# Mutating a minibinder against IscA

The target is the Fe-S cluster assembly iron-binding protein IscA from Micrococcales.

Target sequence: MLTVTDNAQAAVKGLTADQTLPESAGLRLSLADDPGKLEVAVVSQPQPTDQVVAGSDANVYVAEDCAEVLEDQTLDAGQTADGIGFSLVPQHAG

Starting binder sequence: SKEKLKKLKRKYEPKLRRKIKKAREENGGKNGFNPPVIFSVDDILEEASGEDADELIKWLKEKAKEYGAKFALLYQ

This is the structural model for those sequences.
């Protein structure tokens, strides 16, 4: 199952900290139209079949079609020279 | 390469505008003027070397700001 670090939780909260967004707003990961590529977007609510990542204070949603691809991944984040950067890191990289 | 970077900018500018439009539509136009858009660094690296990729990313960040959007990246 996808895990989300404290840094990534903070980053998602920063991206969704808009007073017009509902409390269900969050970061959604899904498969892009291009095979093997991921799409990441801020959404106002999950799709009915999305997985809600457990253990995350911020809302992180995984589309049904990419759940298997993300099963062994961790979503991390940090500040870069170009702003907020999210990263996907294998949970068992060595 | 400067020629490669020019081509990449021409390719990615419409992609940026499309992402902004979708983000505004997804949130019903209620999110004010700063929708967040996220780009995959790995997707960019398929088309550009590290230097060209870095310059394209900086340029996209600047253009996102000009279009009233928040900018973030995804690394894999």
């Amino acid at each position: 199952m996808l895990t989300v670090t404290d840094n990534a939780q903070a980053a998602v909260k920063g991206l969704t900290a808009d007073q017009t967004l509902p409390e269900s707003a969050g970061l959604r990961l899904s498969l892009a139209d291009d095979p093997g590529k991921l799409e990441v977007a801020v959404v106002s609510q999950p799709q009915p079949t999305d997985q809600v990542v457990a253990g995350s204070d911020a809302n992180v949603y995984v589309a049904e079609d990419c759940a298997e691809v993300l099963e062994d991944q961790t979503l991390d984040a940090g500040q870069t020279a170009d702003g907020i950067g999210f990263s996907l890191v294998p949970q068992h990289a060595g | 390469s400067k020629e490669k970077l020019k081509k990449l900018k021409r390719k990615y500018e419409p992609k940026l505008r499309r992402k902004i439009k979708k983000a505004r539509e997804e949130n019903g136009g209620k999110n004010g003027f700063n929708p967040p858009v996220i780009f995959s660094v790995d997707d960019i690296l398929e088309e550009a070397s590290g230097e060209d990729a870095d310059e394209l990313i900086k340029w996209l960040k600047e253009k996102a700001k000009e279009y009233g959007a928040k900018f973030a990246l995804l690394y894999q």

Every structure and outcome here is a prediction, and none comes from measurement.

## Lysine 30 to methionine, phenylalanine 71 to tyrosine

The binder's loop residue Lys30 grazes target Thr20, while Phe71 in strand 2 brushes target Asp82 and Ile84. Together, the mutations are predicted to impair binding, so the starting design remains the parent. Met30 has no lasting contact and Tyr71 adds none, leaving the cause unclear.

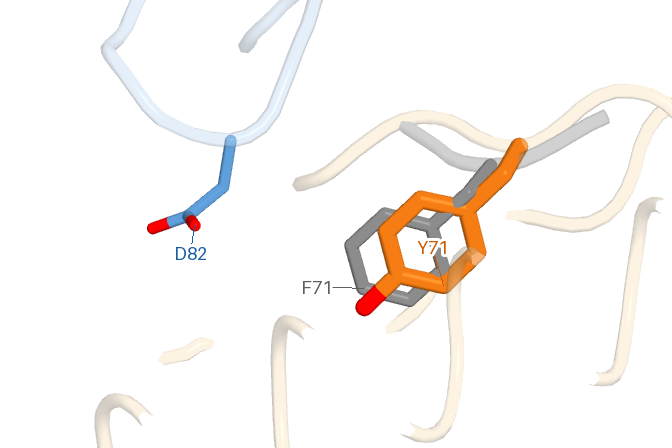
Phenylalanine 71 to tyrosine near target Asp82, with the old side chain gray, the new one orange and target residues blue. Only one of the repeated predictions is pictured each time, with dashes for its possible hydrogen bonds; the text follows the consensus of the predictions, so the two can differ.

## Lysine 70 to alanine

Lys70, in the binder's strand 2, lightly touches target Gly14 and Leu15. Predicted binding is essentially unchanged, and the parent stays. Ala70 loses these contacts, suggesting that they contribute little.

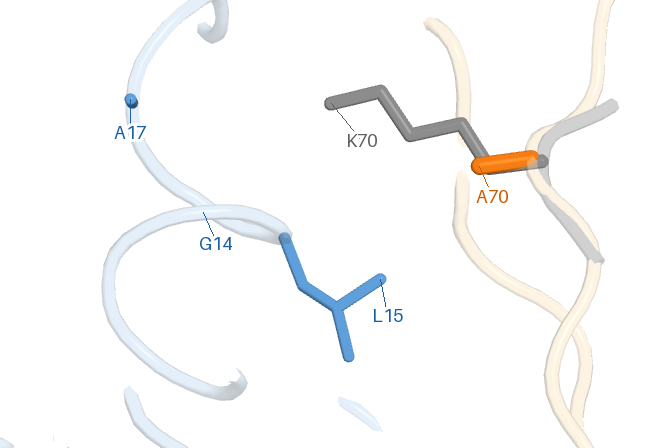
Lysine 70 to alanine, with target Gly14, Leu15 and Ala17.

## Glutamine 76 to leucine

The binder's last residue, Gln76, grazes target Leu38 and Leu88. This mutation is predicted to impair binding and is dropped. Leu76 rests against target Leu88, but binder Ile38 loses target Ala41, a trade that may be unfavorable.

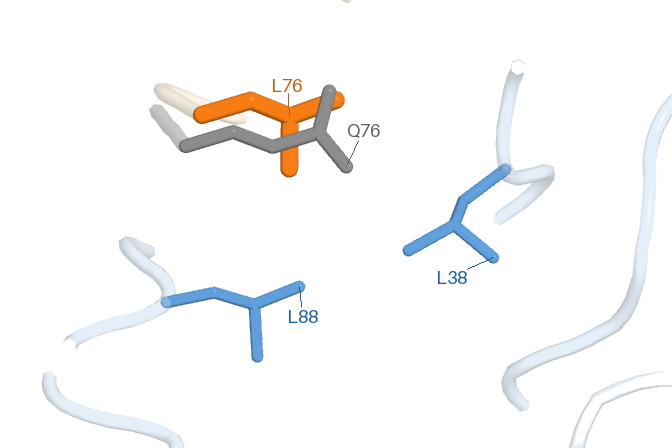
Glutamine 76 to leucine, with target Leu38 and Leu88.

## Glutamine 76 to isoleucine

The same glutamine, at the edge of target Leu38 and Leu88, becomes isoleucine. The prediction is impaired binding, so glutamine stays. Ile76 meets both leucines, but binder Tyr75 loses its backbone hydrogen bond to target Leu88. Hydrophobic packing here may come at the expense of strand pairing.

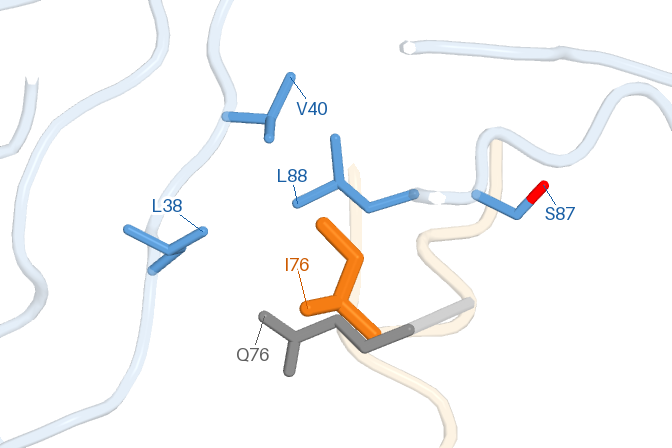
Glutamine 76 to isoleucine, with target Leu38, Val40, Ser87 and Leu88.

## Isoleucine 57 to methionine, glutamine 76 to serine

Ile57 in binder helix 3 lies against target Asp82, and Gln76 brushes the two target leucines. Predicted binding holds level, and neither mutation is kept. Both new residues make only faint contact, while binder Lys70 engages target Gly14 and Leu15, perhaps compensating.

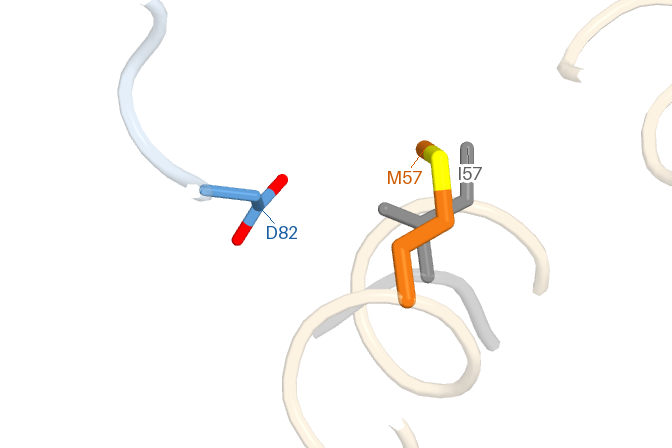
Isoleucine 57 to methionine, with target Asp82.

## Glutamate 26 to phenylalanine, glutamine 76 to phenylalanine

Glu26 in binder helix 1 skims target Val42, Val43 and Ser44, while Gln76 skims target Leu38 and Leu88. The pair is predicted to impair binding and is discarded.

Phe26 contacts target Val43 and Gln47, and Phe76 covers a largely hydrophobic target patch including Leu38, Val40, Phe86 and Leu88. Among other losses, binder Tyr75 again gives up its backbone bond to Leu88, which may outweigh the added packing.

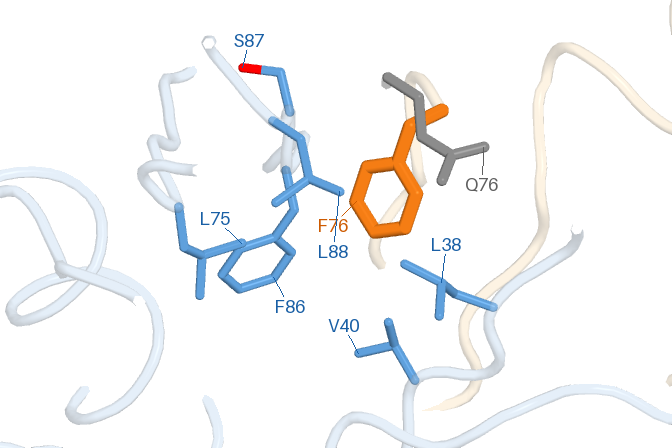
Glutamine 76 to phenylalanine, with target Leu38, Val40, Phe86 and Leu88.

## Glutamate 46 to glutamine, alanine 72 to threonine

Glu46 in binder helix 2 forms a salt bridge with target Lys37, and Ala72 in strand 2 sits against target Ile84. Little changes in predicted binding, so the parent stands. The bridge and binder Leu73's backbone bond to Ile84 disappear. Gains may offset this: Thr72 meets target Phe86, and binder Glu26 bonds to target Ser44.

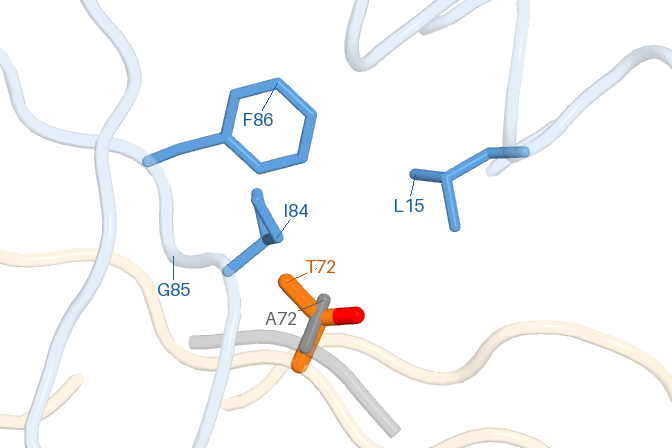
Alanine 72 to threonine, with target Leu15, Ile84, Gly85 and Phe86.

## Phenylalanine 33 to tyrosine

Phe33, in a binder loop, makes no consistent contact with the target. This mutation is predicted to improve binding greatly, and the candidate becomes the parent.

Tyr33 settles against target Asp18 and Leu21, although binder Ile38 loses target Ala41. Tyrosine keeps the aromatic ring and adds a polar hydroxyl, which plausibly suits a target loop that mixes charged and hydrophobic side chains.

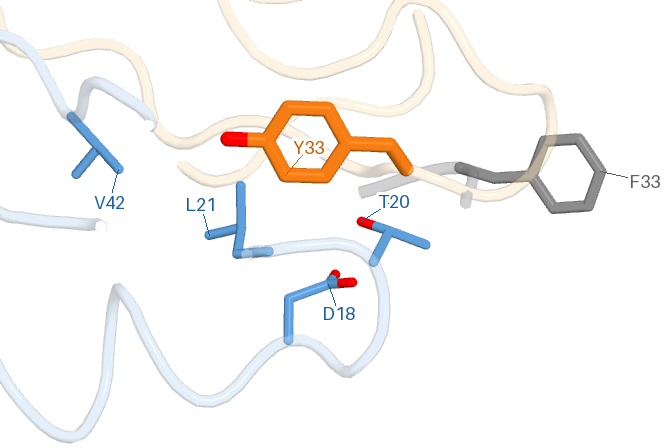
Phenylalanine 33 to tyrosine, with target Asp18, Thr20, Leu21 and Val42.

## Leucine 74 to glutamine

Leu74 in binder strand 2 nestles among target Val40, Phe86 and Leu88. Glutamine is predicted to impair binding severely and is not kept. It hydrogen-bonds to the target backbone at Leu38 and Val40 but leaves Phe86 and Leu88, and binder Tyr75 loses its bond to Leu88. Polar bonds apparently cannot replace hydrophobic packing here.

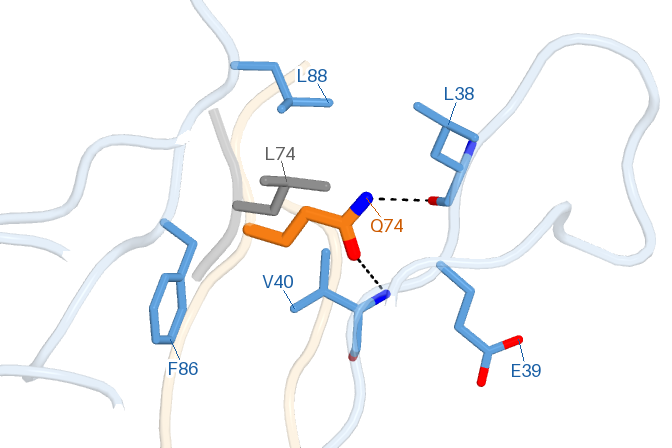
Leucine 74 to glutamine, with target Leu38, Val40, Phe86 and Leu88.

## Lysine 61 to glutamate, tyrosine 75 to histidine

Lys61 in binder helix 3 contacts target Asp82, while Tyr75 in strand 2 lies across target Thr80, Gly85 and Ser87. A large impairment of binding is predicted, and the parent stays. His75 keeps the backbone bonds but loses the ring packing, and Glu61 puts negative charge near Asp82. Either could be responsible.

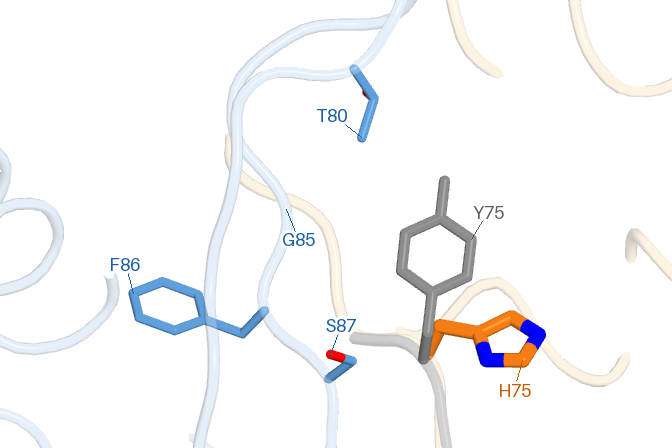
Tyrosine 75 to histidine, with target Thr80, Gly85, Phe86 and Ser87.

## Isoleucine 57 to arginine, leucine 73 to phenylalanine

Binder Ile57 touches target Asp82, and Leu73 in strand 2 pairs its backbone with target Ile84 and Phe86. These mutations are predicted to impair binding sharply, so both are dropped. Arg57 forms a salt bridge with Asp82, which Phe73 also contacts, but binder Leu74 loses target Leu88. The added bulk may shift the strand.

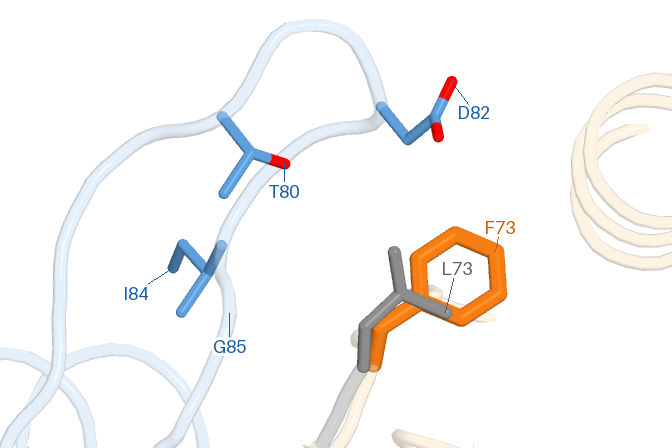
Leucine 73 to phenylalanine, with target Thr80, Asp82, Ile84 and Gly85.

## Glutamate 26 to aspartate, glutamine 76 to lysine

Binder Glu26 grazes target Val43 and Ser44, and Gln76 grazes target Leu38 and Leu88. The combination is predicted to improve binding and becomes the parent.

Asp26 rests on Val43 and hydrogen-bonds to Ser44 through both side chain and backbone. Binder Asn27 and Lys30 gain bonds to target Thr20, while Lys76 only brushes Leu88. The shorter acid probably seats helix 1 better, though its effect is not isolated.

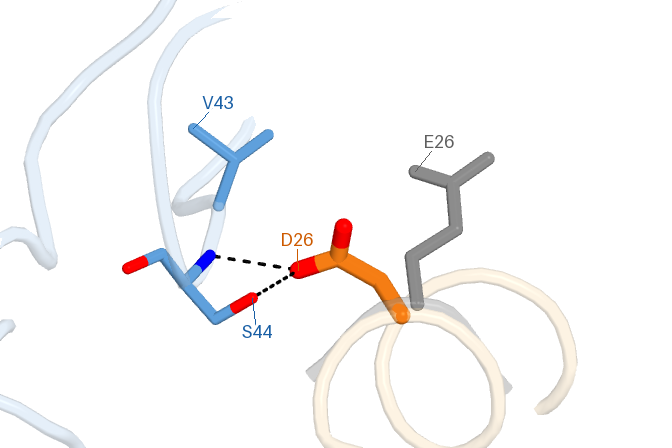
Glutamate 26 to aspartate, with target Val43 and Ser44.

## Lysine 22 to arginine, lysine 76 to glutamine

Lys22 in binder helix 1 has no stable target contact, and Lys76 skims target Leu88. Improved binding is predicted, and both mutations carry forward. Arg22 just reaches target Asp33, and the restored Gln76 brushes target Leu38 and Leu88. Such faint contacts do not explain the gain.

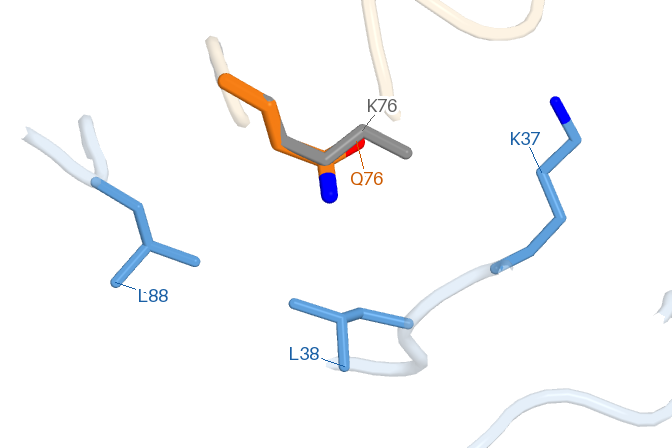
Lysine 76 to glutamine, with target Lys37, Leu38 and Leu88.

## Lysine 21 to arginine, proline 36 to threonine

Lys21 in binder helix 1 lacks a regular target partner, whereas Pro36 in strand 1 lies against target Leu15 and Val42. Predicted binding is about the same, so the parent remains. Arg21 is equally unengaged, and Thr36 keeps both contacts, suggesting that another small residue can serve.

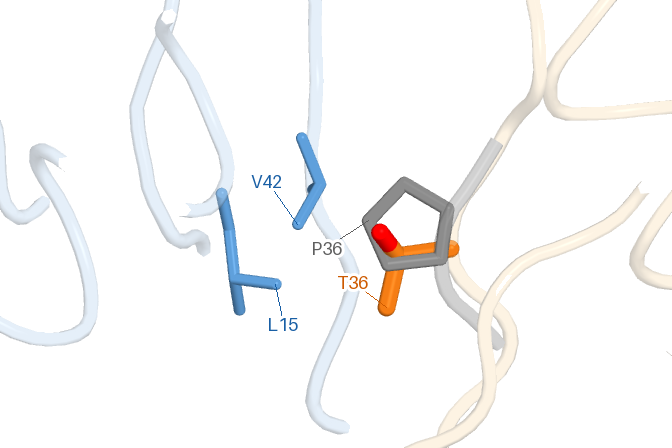
Proline 36 to threonine, with target Leu15 and Val42.

## Tyrosine 33 to proline, glutamine 76 to alanine

Binder Tyr33 now covers target Asp18, Thr20 and Leu21, while Gln76 skims target Leu38 and Leu88. The pair is predicted to impair binding greatly and is discarded. Pro33 loses the ring's contacts, binder Asn27 loses target Leu21, and Ala76 only grazes Leu88. Removing tyrosine is the likelier cause, given its earlier effect alone.

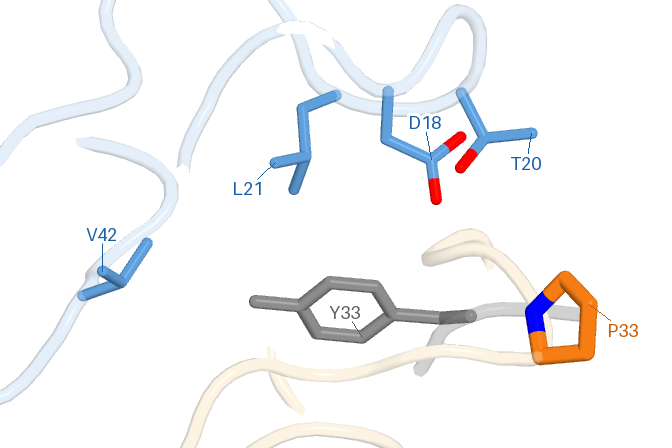
Tyrosine 33 to proline, with target Asp18, Thr20, Leu21 and Val42.

## Aspartate 43 to glutamate, leucine 74 to lysine

Asp43 in binder helix 2 forms a salt bridge with target Lys37, and Leu74 contacts target Val40, Phe86 and Leu88. Predicted binding is severely impaired, and neither mutation is kept. Glu43 loses the bridge and approaches the like-charged target Asp34. Lys74 bonds to the backbone of target Leu38 but abandons Phe86 and Leu88. Repulsion and lost hydrophobic packing may both contribute.

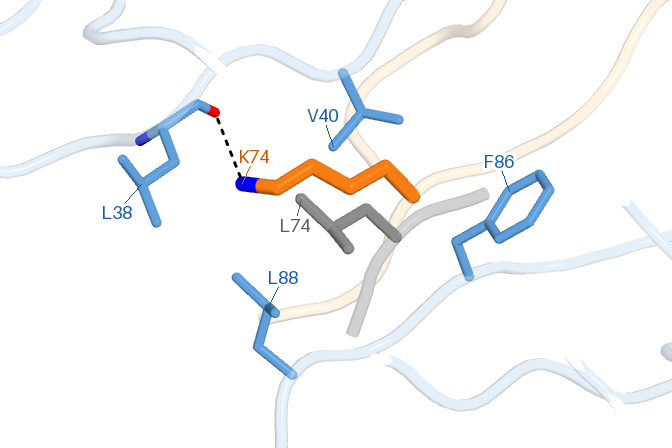
Leucine 74 to lysine, with target Leu38, Val40, Phe86 and Leu88.

## Proline 36 to threonine, leucine 73 to tryptophan

Binder Pro36 touches target Leu15 and Val42, while Leu73 pairs with the target backbone at Ile84 and Phe86. These mutations are predicted to impair binding strongly, so the parent stays. Thr36 loses Val42, and Trp73 keeps the pairing while engaging target Asp82. Since threonine is tolerated in an earlier candidate, the bulky tryptophan is the likelier cause.

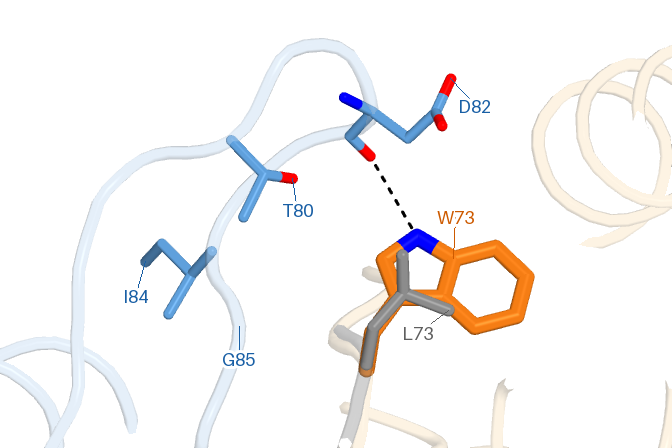
Leucine 73 to tryptophan, with target Thr80, Asp82, Ile84 and Gly85.

## What the predictions favor

The best design carries lysine 22 to arginine, glutamate 26 to aspartate and phenylalanine 33 to tyrosine. Together they are predicted to improve binding greatly over the start, with a confidently modelled interface.

Final binder sequence: SKEKLKKLKRKYEPKLRRKIKRAREDNGGKNGYNPPVIFSVDDILEEASGEDADELIKWLKEKAKEYGAKFALLYQ

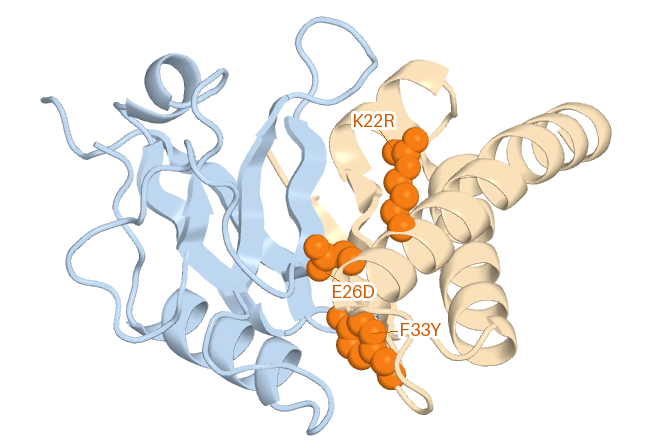
The final complex, with the target pale blue, the binder pale orange and the mutated side chains as orange spheres.

The predictions favor a binder strand whose positions 73 and 75 pair with the target backbone at Ile84, Phe86 and Leu88. Along it, they prefer hydrophobic leucine at 74 and tyrosine at 75. Elsewhere on the binder, they favor tyrosine at 33 against target Asp18, Thr20 and Leu21, a short acid at 26 beside target Ser44, and hydrogen-bonding residues at 27 and 30. A small residue at 36, isoleucine at 38 and aspartate at 43, facing target Lys37, support the interface.

The predictions disfavor polar or charged residues at binder position 74 and large hydrophobic ones at 76. Paired mutations also caution against aromatic rings at 73. Extra contacts seem to offer little when they disturb existing strand pairing or hydrophobic packing.